Side-chain replacements in a nanobody designed against a MerR-type protein

The target is an HTH merR-type domain-containing protein from an Actinomycetota bacterium.

Target sequence: MTSDDRLDPIDRALAELVSRPADATELLTLEQLAERTGVSIVLLEAIEREGFLAPVGQGADRRYTSADVATVEAGLALLDAGLPLGELLDLARRFDEAARGVADRAVDLFVRFVRDPVHGTAASREEATARLVAAFEEMLPAAGTVVAHHFRRLLLDRARARVEDTSP

Starting nanobody, numbered sequentially along the chain: QVQLQESGGGLVQAGGSLRLSCAASGTSVSDYIWGWYRQAPGKERELVAGIFSENRTDYADSVKSRFTISRDNAKNTVYLQMNSLKPEDTAVYYCAAASARKVNYQYWGQGTQVTVSS

Predicted complex (target, then binder):
């Protein structure tokens, strides 16, 4: 367990930033998410336990975001296309396992090449915090875009290879 | 129609064990995902254990290593083995199932009381 009180001020600012909702358009209870998406509570909790919902807050204050709605809606589209739910959830788990090391490395790079230089060059604590927040807000979406485009290309490549293997 | 019938609750001393059963009718237990939930007085209902995909099981941190969820396809039954019971495990326990084909459908048993005396 790591306590936020043990972090230096710059790392506390980063910890607070990563705890914020990514999107301010919707904040829904679990019941509202179920009503909005047409998905049962039991199924939504299974999806959350697999790591694909990221609610903010705790206890009665837990809220689901527009990103969570989008994730559920994408999953419904895959179910409608014919993927069995159990296979989809297993794929999600395997993706999480495969991506964890890469995410750890990406965070290490951010610390070494963004956070540490900001710490060593800023004229004040307020400047350091502002620069770190700005860098993170720019880099997180950029990293997401790179990963999404690359993974889509890999999917198409693997699908093409499979079609060529089964064609007479 | 899916129907769930729970059994196995009761009064037990701390450190004891109970096995809850959830007999399913109207479908095969392998066609659904399953959860055991509990609700203590004045508290929110919480997921205790689940079978979510093929052989994947998951547990709340508070019961990990003490509770085991399993299913028996031949008996069409889902179980919760509860060992090393503590007074804080006292609650009404519910079996729940969710359909993978009709994602808005879920089914709940009536609940069975588990009381752990100190």
């Amino acid at each position: 367990m790591t306590s936020d009180d043990r972090l230096d001020p710059i790392d506390r600012a980063l910890a607070e930033l990563v705890s914020r909702p990514a999107d301010a358009t919707e904040l829904l209870t679990l019941e509202q998410l179920a009503e909005r998406t047409g998905v049962s509570i039991v199924l939504l909790e299974a999806i959350e336990r697999e790591g694909f919902l990221a609610p903010v807050g705790q206890g009665a204050d837990r809220r689901y975001t527009s990103a969570d709605v989008a994730t559920v809606e994408a999953g419904l589209a895959l179910l409608d296309a014919g993927l069995p739910l159990g296979e989809l959830l297993d794929l999600a788990r395997r993706f999480d396992e495969a991506a964890r090391g890469v995410a750890d490395r990406a965070v290490d790079l951010f610390v070494r090449f963004v956070r540490d230089p900001v710490h060593g060059t800023a004229a004040s604590r307020e400047e350091a915090t502002a620069r770190l927040v700005a860098a993170f807000e720019e880099m997180l979406p950029a990293a997401g875009t790179v990963v999404a485009h690359h993974f889509r290309r890999l999917l198409l490549d693997r699908a093409r290879a499979r079609v060529e293997d089964t064609s007479p | 129609q899916v129907q769930l019938q729970e059994s196995g609750g009761g009064l037990v001393q701390a450190g004891g064990s109970l096995r809850l059963s959830c007999a399913a009718s109207g479908t095969s237990v392998s066609d659904y995902i399953w959860g055991w939930y509990r609700q203590a007085p004045g508290k929110e209902r919480e997921l205790v254990a689940g079978i979510f995909s093929e052989n994947r099981t998951d547990y709340a941190d508070s019961v990990k290593s003490r509770f085991t969820i399993s299913r028996d396809n031949a008996k069409n039954t889902v179980y919760l083995q509860m060992n090393s019971l503590k007074p804080e495990d006292t609650a009404v326990y519910y079996c729940a199932a969710a359909s993978a084909r009709k994602v808005n459908y879920q089914y709940w048993g009536q609940g069975t009381q588990v009381t752990v005396s100190s």

Every structure here, and every gain, loss or lack of change, is a computed estimate rather than a measurement.

Q: Trial 1 makes F52T + R56F + D58Y in CDR2 of the starting design, the first parent (the best design so far). What happens?

A: Computed binding goes up, and this variant becomes the parent. Binder R56 had a salt bridge with target E50 but sat near the like-charged R93. F56 lies against both, and against target G86, L89 and D90. Y58 gives up the aspartate's salt bridge with target R49 to rest on A46 and R49, which F52 used to cover, while the smaller T52 meets target L85 and G86. Aromatic rings plausibly suit these helix surfaces, since even charged side chains offer carbon stems to pack on. The pose also shifts, and no single replacement can be credited.

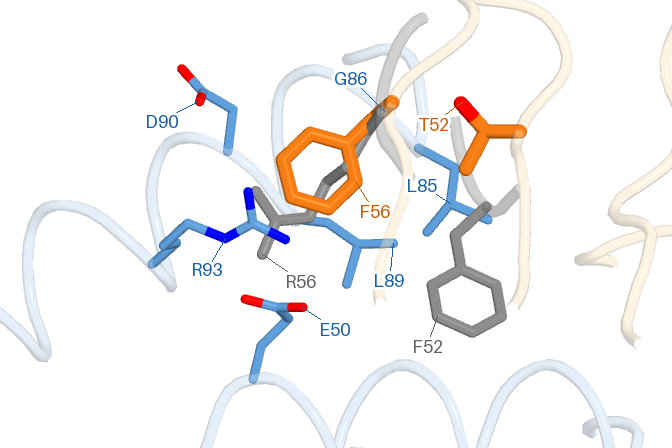
R56F and F52T near target E50, L85, G86, L89, D90 and R93, with the old binder laid onto the new pose, old side chains gray, new ones orange and target residues blue. Dashes in these pictures mark polar contacts in a single prediction; the discussion ignores those that don't recur across predictions.

Q: What does A100I in CDR3 do in trial 2?

A: Predicted affinity is higher, and I100 is carried forward. The alanine only grazed target V39, L43, L79 and L85. Isoleucine packs against the three leucines and makes a backbone-to-backbone hydrogen bond with target S40. It probably fills a hydrophobic patch that a methyl group can hardly reach.

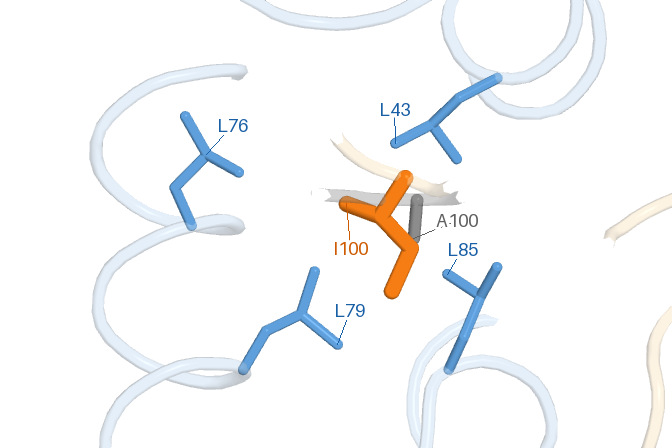
A100I with target L43, L76, L79 and L85.

Q: Trial 3 tries Y59R in CDR2. How does it compare with the parent?

A: Computed binding goes down, so Y59 stays. The tyrosine's backbone hydrogen-bonded to target R49, whereas R59 scarcely meets that residue. Binder L47 also loses R49, and binder R45 loses a salt bridge with target E45. Since the bond at position 59 came from the main chain, tyrosine may matter by holding this stretch in place.

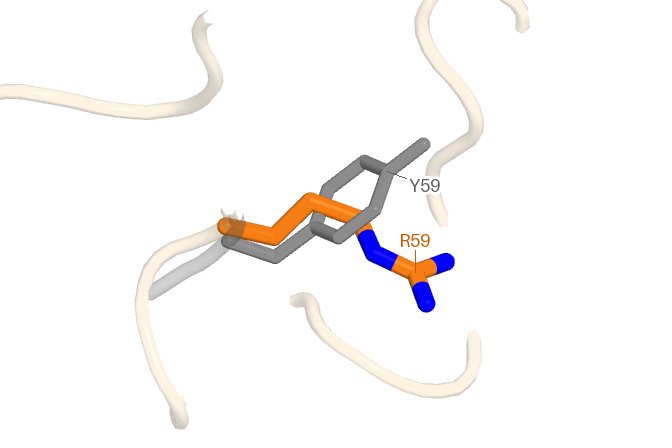
Y59R, with no target residue near enough to draw.

Q: How does T52F + F56S + K102S fare in trial 4?

A: Predicted affinity is far lower, and the parent stands. In the parent's CDR2, T52 touches target L85 and G86, and F56 spans the surface from target E50 to R93. K102 in CDR3 lies along target A34, G38 and V39, with a salt bridge to E35 and a backbone bond to G38. The variant cannot be placed reliably, so its contacts are unknown. Losing the broad F56 ring is one plausible cause among the three.

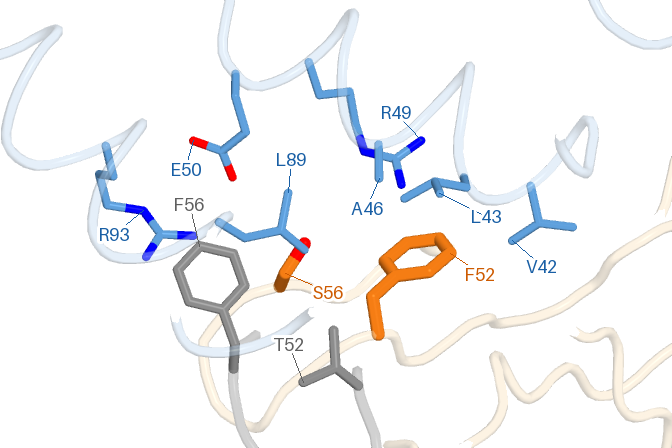
T52F and F56S with target V42, L43, A46, R49, E50, L89 and R93.

Q: Trial 5 combines E54D + F56S + I100A across CDR2 and CDR3. What is the result?

A: Computed binding goes down sharply, and nothing is kept. The parent's E54 rests on target P84 and G86 and hydrogen-bonds to the G86 backbone, but no dependable pose shows what D54 does here. The other two replacements remove the ring at 56 and undo the gain of trial 2. Shrinking both hydrophobic side chains is a likely explanation, though not an isolated one.

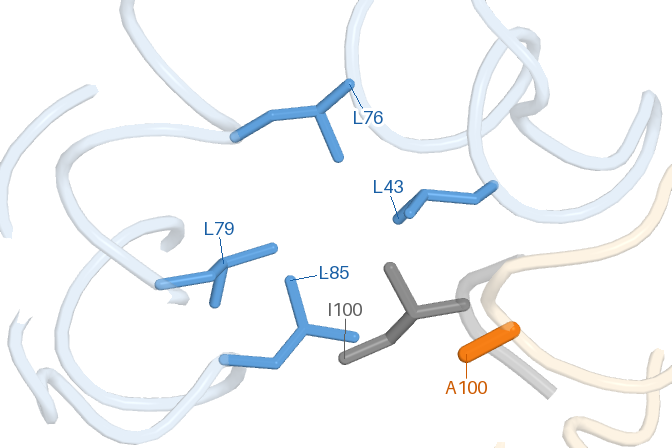
I100A with target L43, L76, L79 and L85.

Q: What follows from Y58M + Y59W + I100L in trial 6?

A: Predicted affinity is much lower, leaving the parent in place. M58 still touches target A46 but not R49. W59 lacks the backbone bond to R49, and binder L47 loses that arginine too. L100 reaches the same three target leucines as isoleucine, without the bond to S40. The loosened hold on R49 may be central, but the three effects cannot be separated.

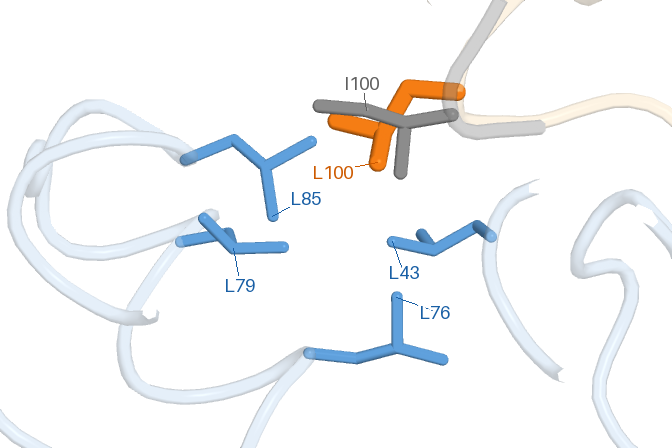
I100L with target L43, L76, L79 and L85.

Q: Trial 7 makes E54D by itself in CDR2. Which way does the prediction move?

A: Computed binding goes up, and D54 joins the parent. Aspartate keeps the packing and the backbone hydrogen bond at target G86, while the contact with P84 disappears. The contacts alone do not explain the gain, though a shorter side chain may make the same bond while giving up less flexibility. The result also suggests that E54D was not the problem in trial 5.

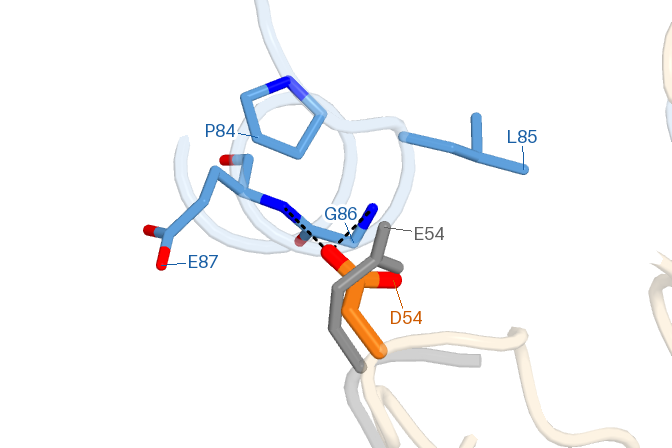
E54D with target P84, L85, G86 and E87.

Q: Trial 8 pairs one CDR2 replacement with two in CDR3, S53N + S99R + Q106E. What happens?

A: Predicted affinity is higher, and all three are carried forward. N53 brushes target L85, where serine had no stable contact. R99 only skims target S40, losing the backbone hydrogen bond that S99 made. Q106 touched target I41 and bonded to the backbones of I41 and V42; E106 keeps the I41 bond and lies against S40, I41 and V42. A carboxylate may suit the exposed backbone amides where this target helix begins, but its share of the gain is unknown.

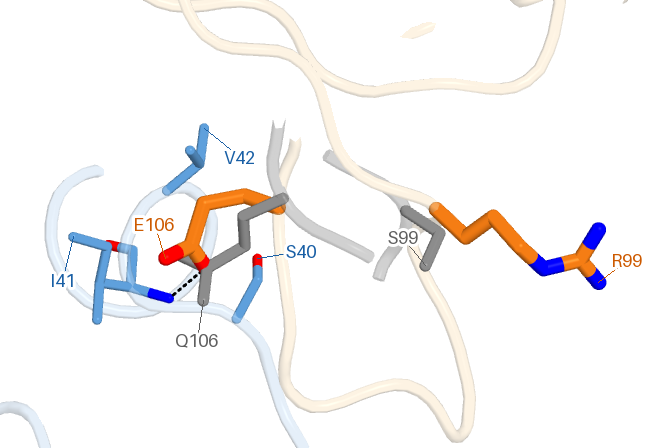
Q106E and S99R with target S40, I41 and V42.

Q: What is the effect of I33Y in CDR1 in trial 9?

A: Computed binding goes down by a large margin, so I33 remains. Isoleucine sat against target V42 and L43. Tyrosine leaves both for L85, and binder Y58 loses target R49. Although binder L47 gains target E45 and I100 gains target L79, the ring seems too bulky for this site and probably disturbs the neighboring fit.

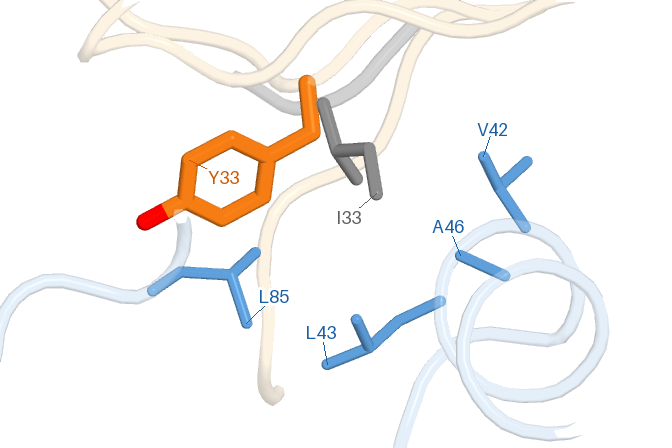
I33Y with target V42, L43, A46 and L85.

Q: Trial 10 changes the next CDR1 residue with W34V. How does it fare?

A: Predicted affinity is about the same, and the parent keeps W34. Tryptophan had only a marginal contact with target V42, and valine has no lasting one. Elsewhere, binder K102 and V103 gain backbone bonds to target S40 and I41, and Y105 meets I41, while binder E106 loses I41 and L47 loses R49. These shifts may roughly cancel.

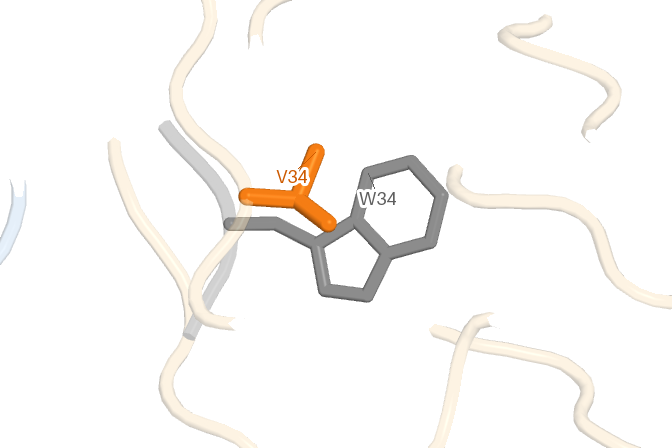
W34V, with no target residue within drawing range.

Q: What does I100L do on its own in trial 11?

A: Computed binding goes down, and isoleucine is retained. In the current parent, I100 packs only on target L85. Leucine adds target L43 and a backbone bond to S40, and binder K102 gains a salt bridge with target E35, so the contacts do not account for the loss. Isoleucine's branch next to the backbone may shape CDR3 better than either leucine or alanine.

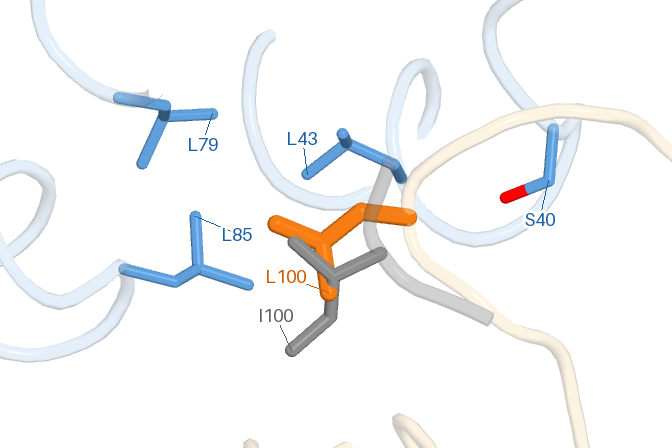
I100L with target S40, L43, L79 and L85.

Q: Trial 12 makes S28T in CDR1. What is the outcome?

A: Computed binding is essentially unchanged, and the parent stays. Neither serine nor threonine holds a contact with the target, so the extra methyl group presumably has nothing to act on.

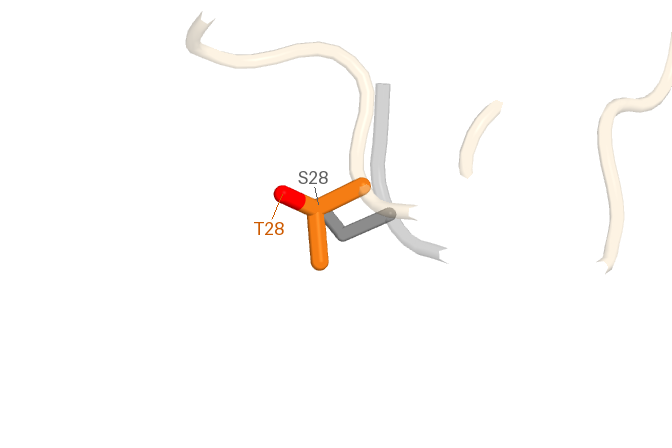
S28T, with no target residue close enough to show.

Q: How does T52S in CDR2 compare in trial 13?

A: Predicted affinity is lower, so T52 stays. Both residues touch target L85. With serine, binder L47 loses target R49, while I100 gains target L79. Threonine's methyl group may fit more snugly against the leucine or steady CDR2, but the contacts do not settle the reason.

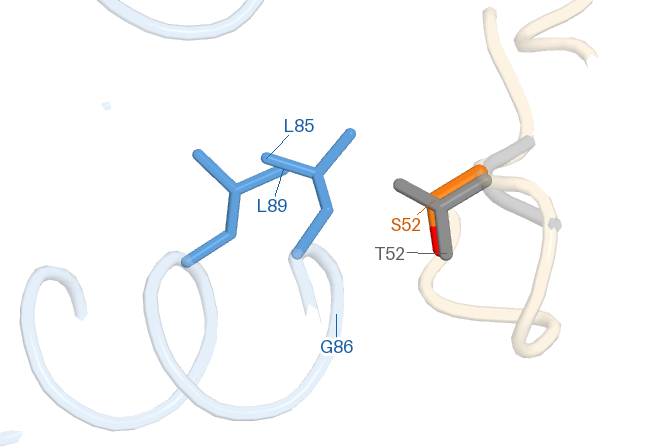
T52S with target L85, G86 and L89.

Q: Trial 14 reworks CDR2 with D54S + Y58S + Y59I. What happens?

A: Computed binding goes down steeply, and none is adopted. S54 loses the hydrogen bond to target G86. S58 bonds to target E50 but no longer covers A46 and R49. I59 loses the backbone bond to R49, and binder D61 loses its salt bridge there. Binder L47 picks up target E45, A46 and a backbone bond to R49, which apparently cannot offset the combined losses.

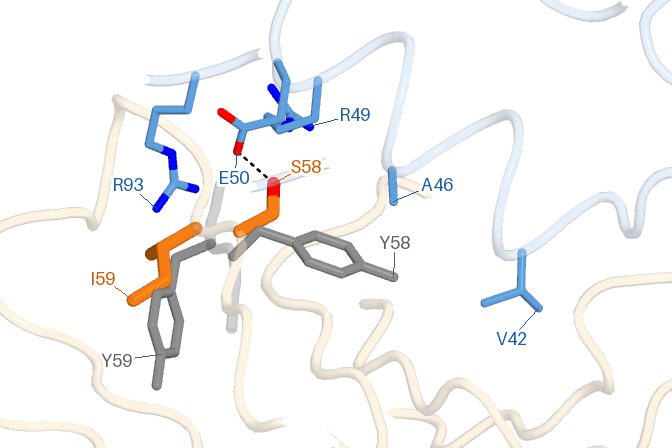
Y58S and Y59I with target V42, A46, R49, E50 and R93.

Q: What does Y58R alone do in trial 15?

A: Predicted affinity is far lower, and Y58 is kept. The tyrosine lay on target A46 and R49, and with arginine no trustworthy pose emerges. This replacement removes a flat packing surface and would bring a positive charge toward target R49, and either could be costly.

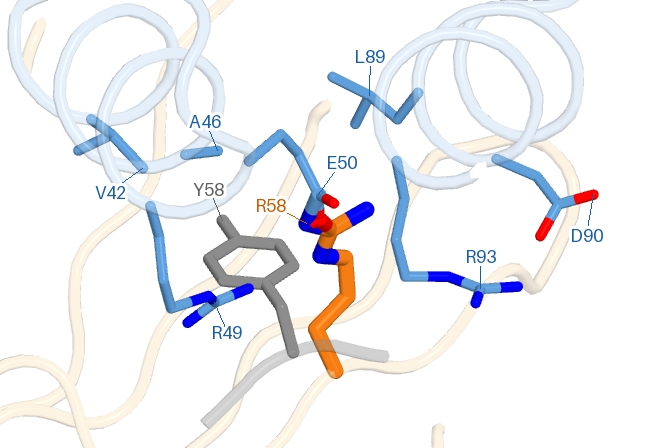
Y58R with target V42, A46, R49, E50, L89, D90 and R93.

Q: Trial 16 tests Y58V + Y59Q + R101Y in CDR2 and CDR3. What is the result?

A: Computed binding goes down greatly, so the parent is unchanged. The two parent tyrosines engage target A46 and R49, and R101 hydrogen-bonds to the backbone of target L79. The variant's placement is too uncertain to describe. The loss agrees with earlier replacements of these tyrosines, so it says little about R101Y itself.

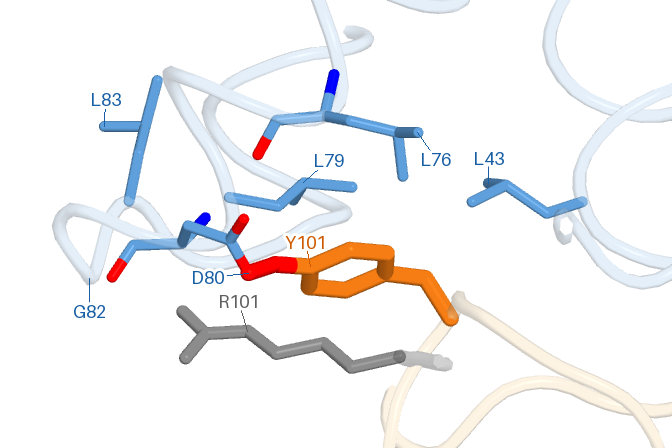
R101Y with target L43, L76, L79, D80, G82 and L83.

Q: How does F56L in CDR2 fare in trial 17?

A: Predicted affinity is much lower, and F56 stays. Leucine still meets target G86, L89 and D90 but loses E50 and R93. Hydrophobicity alone appears insufficient here: the wider, flatter ring seems needed to span both target helices.

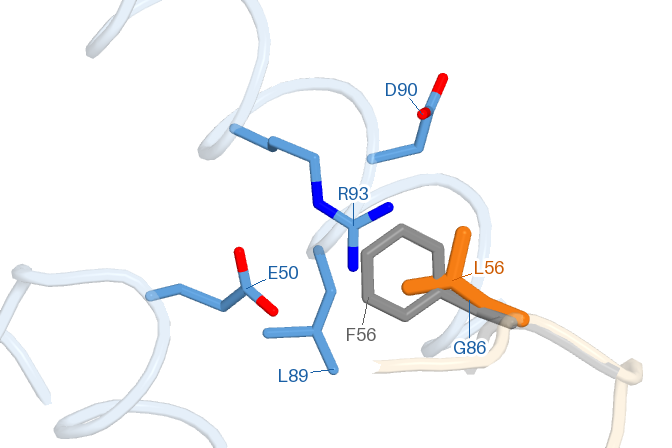
F56L with target E50, G86, L89, D90 and R93.

Q: Trial 18 changes a residue in each CDR with I33V + D54S + R101P. What happens?

A: Computed binding goes down heavily, and the parent is retained. No reliable pose is found. Valine shortens the side chain facing target V42 and L43, serine removes the carboxylate at target G86, and proline cannot donate the hydrogen bond R101 made to target L79. Any of these could contribute.

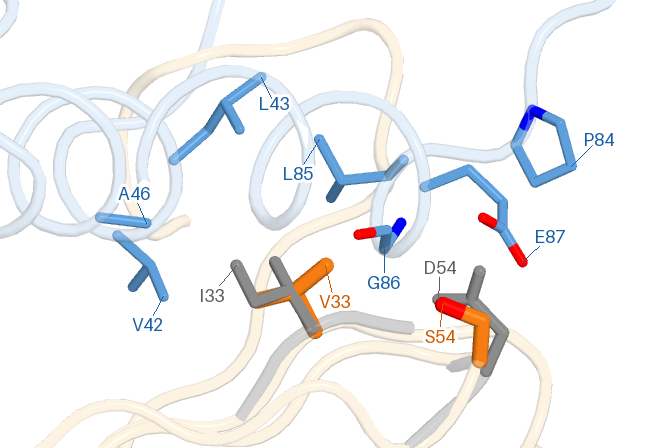
D54S and I33V with target V42, L43, A46, P84, L85, G86 and E87, the variant laid onto the parent's pose.

The best design overall comes from trial 8 and carries F52T + S53N + E54D + R56F + D58Y + S99R + A100I + Q106E. Its predicted affinity is far higher than the starting design's, and its interface is modelled with confidence.

Final sequence: QVQLQESGGGLVQAGGSLRLSCAASGTSVSDYIWGWYRQAPGKERELVAGITNDNFTYYADSVKSRFTISRDNAKNTVYLQMNSLKPEDTAVYYCAAARIRKVNYEYWGQGTQVTVSS

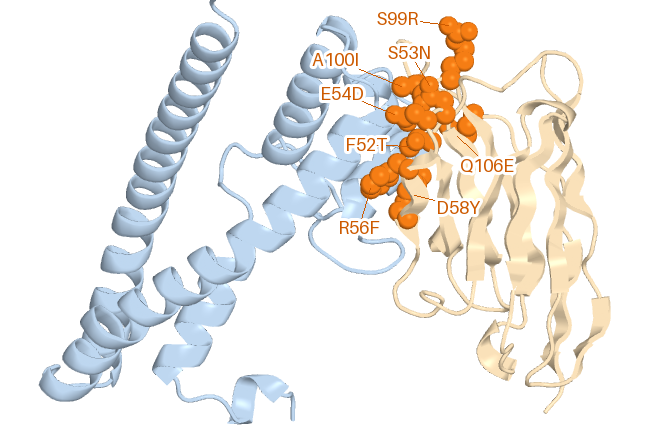
The whole final complex, with the target pale blue, the binder pale orange and side chains that differ from the start as orange spheres.

The predictions favor a binder that covers this target's helices with closely fitted side chains. In CDR2, that means phenylalanine at 56 across target E50, G86, L89, D90 and R93, tyrosine at 58 on target A46 and R49, and tyrosine at 59, whose backbone bonds to R49. Threonine is preferred to serine at 52 beside target L85, and aspartate to glutamate at 54 against the target G86 backbone.

The target's hydrophobic V42, L43 and L85 favor isoleucine at binder positions 33 and 100. Binder R101, V103 and E106 add hydrogen bonds to the target backbone, and framework Y37 and D61 engage target E45 and R49, though none of these was tested alone. Binder positions 28 and 34 tolerate the replacements tried.

The predictions argue against a bulky ring at 33, a smaller side chain at 56, arginine at 58 or 59, and alanine or leucine at 100. Even a conservative replacement, or one that adds contacts, can lower predicted affinity.